Reshaping a minibinder against an archaeal DUF91 domain

The binder covered a patch of an archaeal DUF91 domain-containing protein where strands and loops, bearing both greasy and charged side chains, lie beside an acidic helix. All structures and binding outcomes described here were computed, not measured.

Target sequence: MSIISDVLANRLTLLQSINSTLSFEGDTMDTPIGTRALIRVLDNGELIALEFIEPEGMWSESDVLEEYAETVEEGINTTIIVSENEKDKIREEFGQDSIIKIISYDEIGSSLQYIS

Starting binder, 66 residues: SAASLRSAEFRWFRRTVEKFLEPLMTPEEIRRLKEAKDAEEYKKAAKKAEKGVKERMAAEEEEEEQ

Co-folded model of the target and the binder:
């Protein structure tokens, strides 16, 4: 069981507890450099947000950075969940003006989004 | 729209597989991904390929430990 799977389960539990009208769906994919997880946030079947849960180092891969940018361009609310050790570096990469929300694994239980 | 929803989810699976798994996949696994007709079929094929890669890596690790 990876830490990413635990983070996914705990984040889903929080989101479902604070919003009863949206749907939250999670998935994982194991890779040689770590497990990635994804949360889809749906409003009556419409995708309104994605939360990317990343193992250390994954966010800095060029293809992954491009994926975040494409998600934002499509108007999808975007959150990236990373280890506490990486939080400052990824925030520097995206800058203060970014609409991408960056939170750490430790913040998944207190970062309130999609409140109904 | 429904197309947008499928496109974004499809992209995550596709990028994850293409970047990190395809170098370790068999030609059959790659063919099944290419034959997928929609995002749901792609997701199923991607998860199956993930399992195959993991099983082969686990078997290789066990062999090396002997």

The binder's first helix lay across the patch, with Trp12 and Phe20 against hydrophobic target residues and Arg11, Arg15 and Lys19 facing glutamates. Its third helix ran along the target's strand from Asp27 to Asp30. Every round started from the best design so far and was compared with it.

The first round put glutamate in place of the binder's Leu5 and methionines in place of Phe13 and Glu50, and predicted binding stayed about the same. Glu5 traded packing on the target's Glu46 and Leu47 for a salt bridge to Arg40, but sat near the like charge of Glu25. Met13 lost the target's Asp27, while Met50 gave up a backbone hydrogen bond to Asp30 and reached Thr31 and Pro32. Gains and losses may have cancelled, and the swaps were dropped.

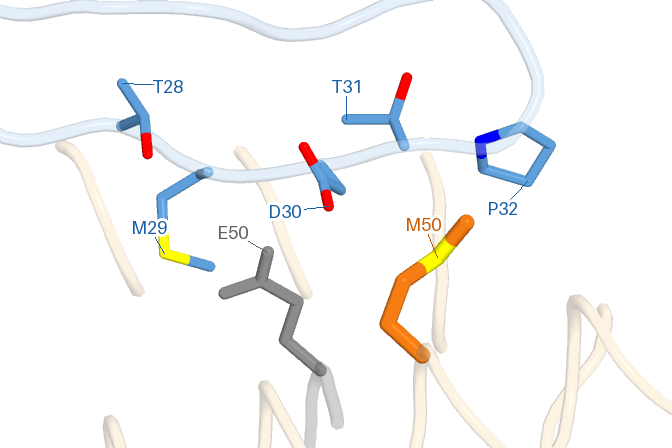
Methionine in place of the binder's Glu50 beside the target's Thr28 to Pro32, with the old side chain gray, the new one orange and target residues blue. Here and below, any dashes link polar atoms that lie close in one sampled model; the text goes by what most predictions agree on, which may be fewer bonds.

Next came valine in place of the binder's Ala8, aspartate in place of Glu9 and glutamine in place of Arg15; the consequence was a large predicted loss. No reliable complex could be modelled. Arg15 had paired with the target's Glu66 and Glu70, which neutral glutamine cannot do as well, but the blame could not be assigned to any one swap.

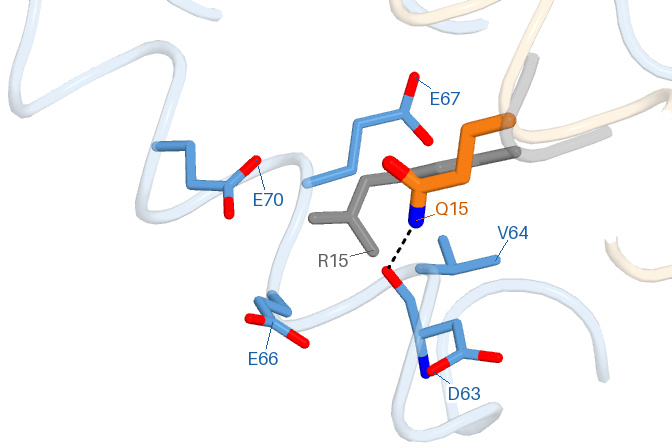
Glutamine in place of the binder's Arg15, near the target's Asp63, Glu66, Glu67 and Glu70.

With phenylalanine in place of Trp12, the binder was probably about as good as before. The smaller ring lost the target's Asp27 and Thr28 but still lay against Met29, Arg36, Ala37, Leu38 and Phe52, apparently filling enough of that pocket. Tryptophan stayed.

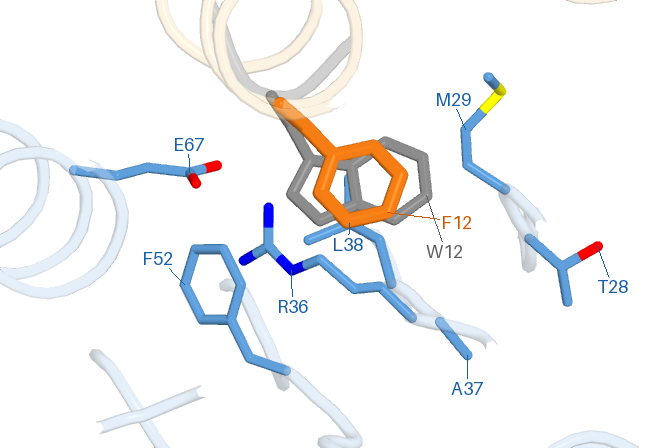
Phenylalanine in place of the binder's Trp12, among the target's Met29, Arg36, Leu38 and Phe52.

Introducing leucine in place of the binder's Phe20, methionine in place of Leu21 and arginine in place of Lys43 gave looser predicted binding. Leu20 still touched the target's Thr31, Ile33 and Met58 but no longer reached Glu61 or Val64. Met21 settled against the target's Met29 and Thr31, and Arg43 preserved the salt bridge to Asp27. Losing the ring was a plausible cause, though it was not tested alone.

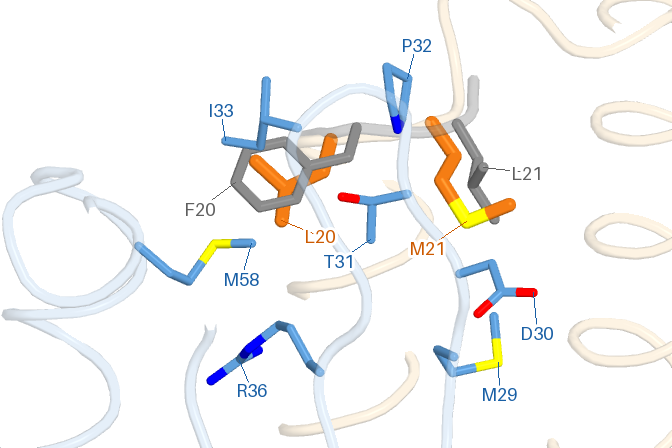
Leucine and methionine in place of the binder's Phe20 and Leu21, near the target's Met29, Thr31, Ile33 and Met58.

Leucine in place of Ala46 was predicted to make the binder less potent. It pressed on the target's Met29, which alanine had only grazed, but the binder's Thr16 lost its packing on Arg36 and Arg15 its packing on Glu66. The extra bulk may have nudged the first helix out of position.

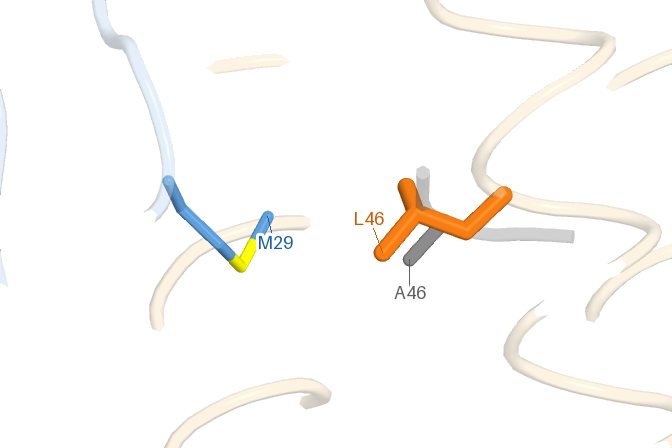
Leucine in place of the binder's Ala46, beside the target's Met29.

For tyrosine in place of the binder's Phe13, the computed consequence was a gain. The ring still lay on the target's Asp27 and Met29, and its new hydroxyl allowed a hydrogen bond to Asp27, which also gained a salt bridge from the binder's Lys47. A ring with a polar tip seemed to suit a spot where a methionine adjoins a carboxylate. This became the best design so far.

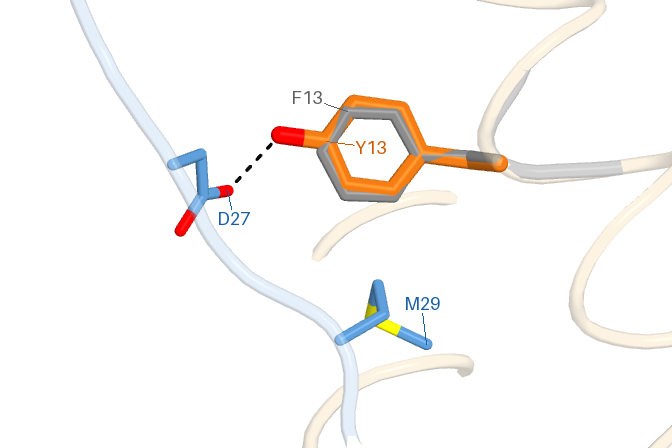
Tyrosine in place of the binder's Phe13, with the target's Asp27 and Met29.

On that background, phenylalanine in place of Trp12 again gave what was probably an equally good binder. It lost the target's Thr28, yet held the hydrophobic pocket and made a backbone hydrogen bond to Glu67. The swap was not adopted.

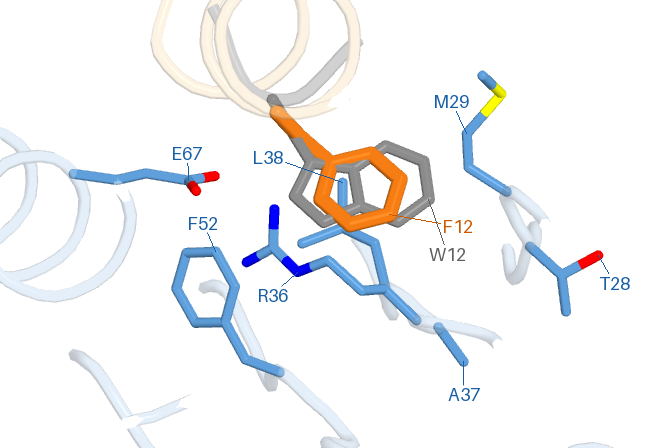
Phenylalanine in place of Trp12 in the Tyr13 binder, near the target's Met29, Leu38, Phe52 and Glu67.

With isoleucine in place of the binder's Leu24, glutamate in place of Lys47 and arginine in place of Glu50, modelled binding held steady. Ile24 stayed on the target's Pro32, but Glu47 let go of Asp27, Thr28 and Met29, Arg50 only brushed that strand, and Tyr13 lost its hydrogen bond. Removing the like charge beside the target's Asp30 may have compensated, though the contacts did not really explain the tie. None was kept.

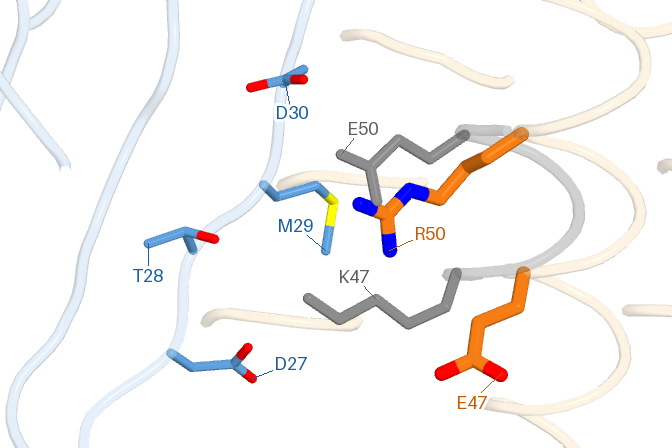
Glutamate and arginine in place of the binder's Lys47 and Glu50, along the target's Asp27 to Asp30.

Alanine in place of Lys44 left the binder about equally potent in the prediction. Neither side chain had a lasting contact with the target, and lysine stayed.

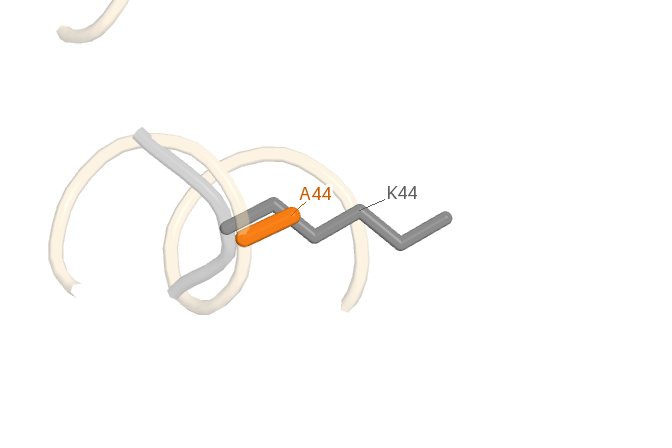
Alanine in place of the binder's Lys44, with no target residue close enough to draw.

Then came serine in place of the binder's Arg6, proline in place of Ser7 and tyrosine in place of Leu24, for a predicted gain. Ser6 brushed the target's Leu47, Pro7 made no stable contact, and Tyr24 took over the packing on Pro32. Elsewhere the binder's Ala3 formed a backbone hydrogen bond to Arg40, Leu21 met Thr31 and Val53 met Pro32. Aromatic rings stack well on proline, and proline suits the start of a helix, so either end could have helped. All three swaps were carried forward.

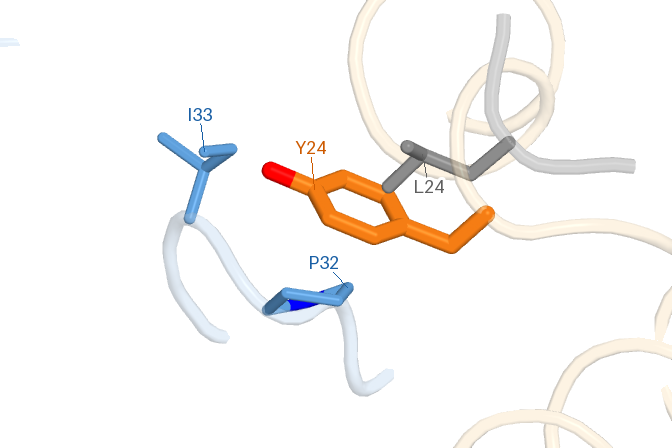
Tyrosine in place of the binder's Leu24, beside the target's Pro32 and Ile33.

The variant with phenylalanine in place of the binder's Lys47 was probably the weaker binder. The ring lay on the target's Asp27 and Met29 but could not supply lysine's salt bridge to Asp27 or its hydrogen bond to the Thr28 backbone. The binder's Tyr13 and Glu50 also slipped off Met29. Since glutamate had been tolerated here alongside other swaps, the ring's bulk may have mattered as well as the lost bonds.

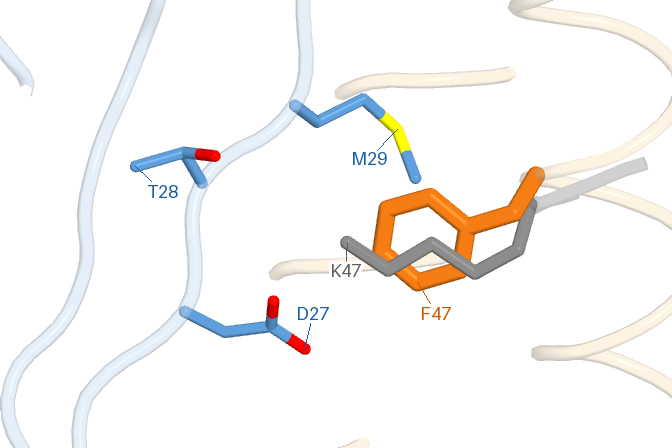
Phenylalanine in place of the binder's Lys47, by the target's Asp27, Thr28 and Met29.

Introducing arginine in place of the binder's Lys51 left predicted binding steady. Neither residue engaged the target, and the swap was set aside.

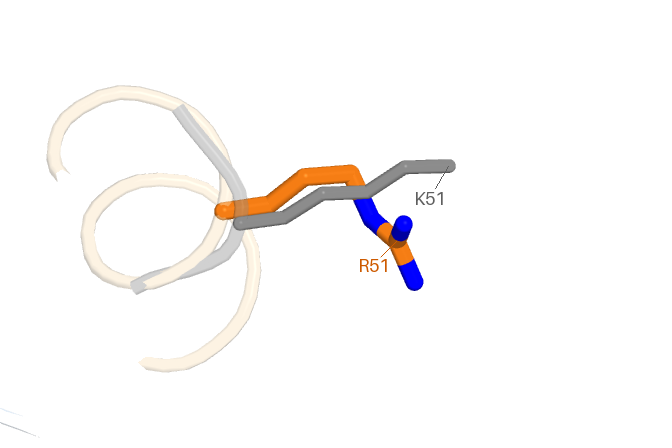
Arginine in place of the binder's Lys51, with no target residue within drawing range.

Alanine in place of Glu50 was expected to leave the binder about as potent as before. Glutamate had packed on the target's Met29 and Asp30 and bonded to the Asp30 backbone, but it also brought two negative charges together. Alanine gave up most of both the benefit and the cost, which might explain the tie. Glutamate remained.

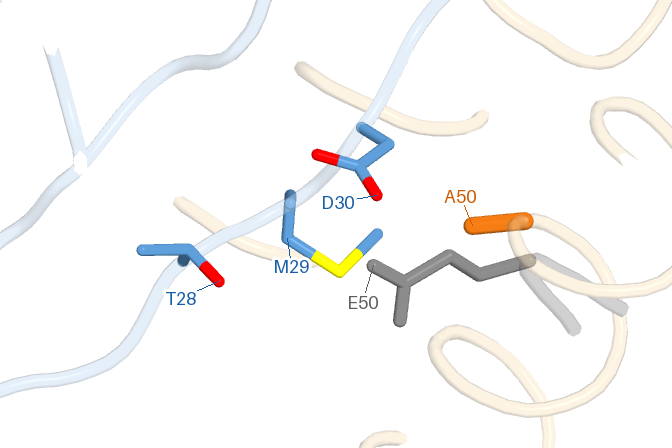
Alanine in place of the binder's Glu50, near the target's Thr28, Met29 and Asp30.

Glycine in place of the binder's Ala39 made no real difference to the computed binding. The position had no steady hold on the target either way, and alanine was retained.

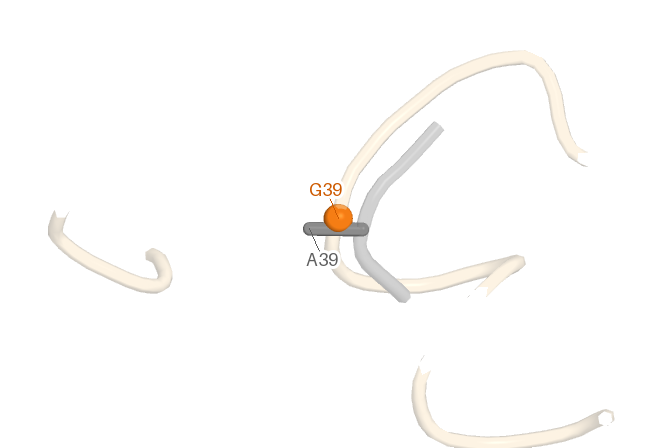
Glycine in place of the binder's Ala39, with no target residue near enough to show.

Aspartate in place of Glu9, now alone, probably gave a weaker binder. The salt bridge to the target's Arg40 survived, but the shorter side chain no longer packed on the target's Leu47, and the binder's Ala3 lost its backbone bond to Arg40. Reach, and not just charge, seemed to count.

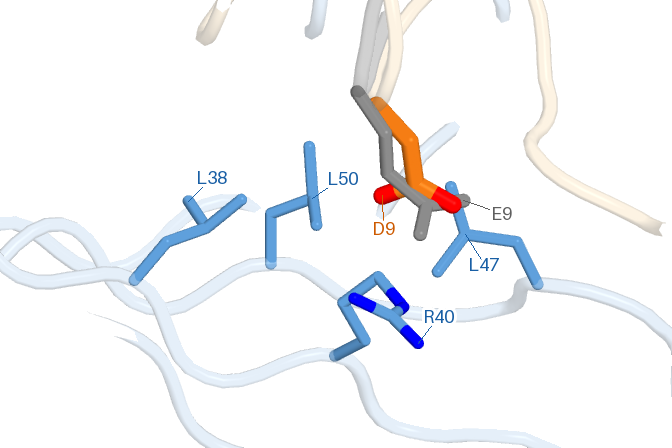
Aspartate in place of the binder's Glu9, with the target's Leu38, Arg40, Leu47 and Leu50.

With tryptophan in place of the binder's Val17, predicted binding became far looser. Valine had just grazed the target's Met29, and tryptophan found no stable contact at all. The binder's Ala3, Lys47 and Val53 lost contacts with Arg40, Met29 and Pro32 respectively. Such scattered losses suggested that the large ring disturbed the binder's own helix packing.

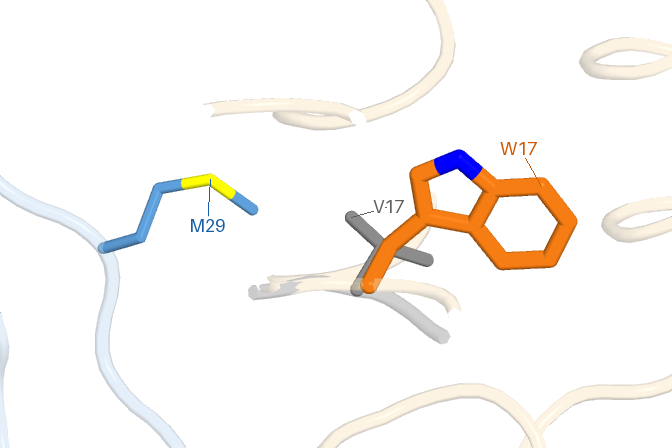
Tryptophan in place of the binder's Val17, near the target's Met29.

Serine in place of Arg15, glutamate in place of Ala46 and tyrosine in place of Lys47 were together predicted to make the binder far less potent. No dependable binding geometry emerged. The swaps removed positive charges that had faced the target's Glu66, Glu70 and Asp27 and enlarged the small residue beside Met29, so any of them could have contributed.

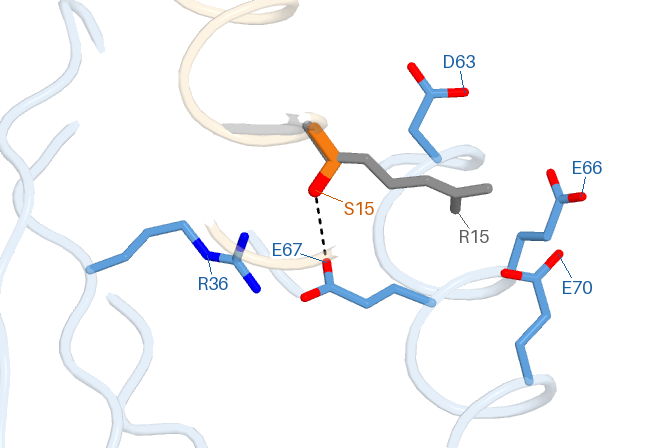
Serine in place of the binder's Arg15, near the target's Arg36, Asp63, Glu66, Glu67 and Glu70.

The best design overall carried Ser6, Pro7, Tyr13 and Tyr24. It was predicted to bind far better than the start, with a confidently modelled interface.

Final binder: SAASLSPAEFRWYRRTVEKFLEPYMTPEEIRRLKEAKDAEEYKKAAKKAEKGVKERMAAEEEEEEQ

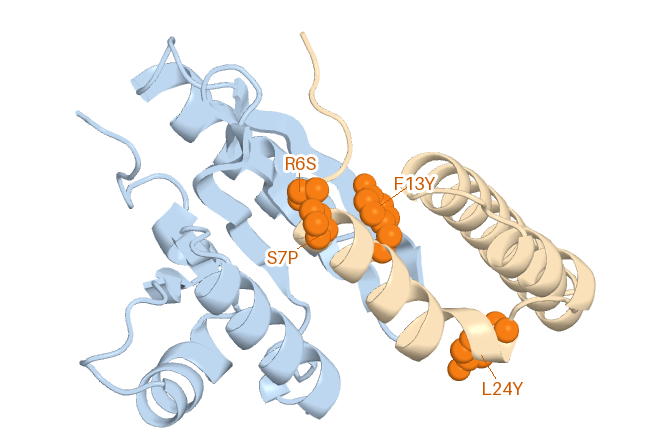
The final complex, with the target pale blue, the binder pale orange and side chains that differ from the start as orange spheres.

For this target, the predictions favored a helix that sets aromatic rings on the hydrophobic patches and complementary charges around them. Binder position 12 took tryptophan or phenylalanine against the target's Met29, Leu38 and Phe52, and position 13 preferred tyrosine, which could bond to Asp27. The best design also had Phe20 on the target's Ile33, Met58 and Val64 and Tyr24 on Pro32, though neither was tested alone.

Among the charges, the models favored glutamate over aspartate at binder position 9, facing the target's Arg40, and lysine over phenylalanine at 47, facing Asp27. The binder's Arg11, Arg15 and Lys19 matched the target's glutamates, and both designs lacking Arg15 fared very poorly, albeit with other swaps present. Binder positions 39, 44, 50 and 51 tolerated the changes tried. The predictions argued against added bulk at binder positions 17 and 46, where small side chains did better beside the target's Met29.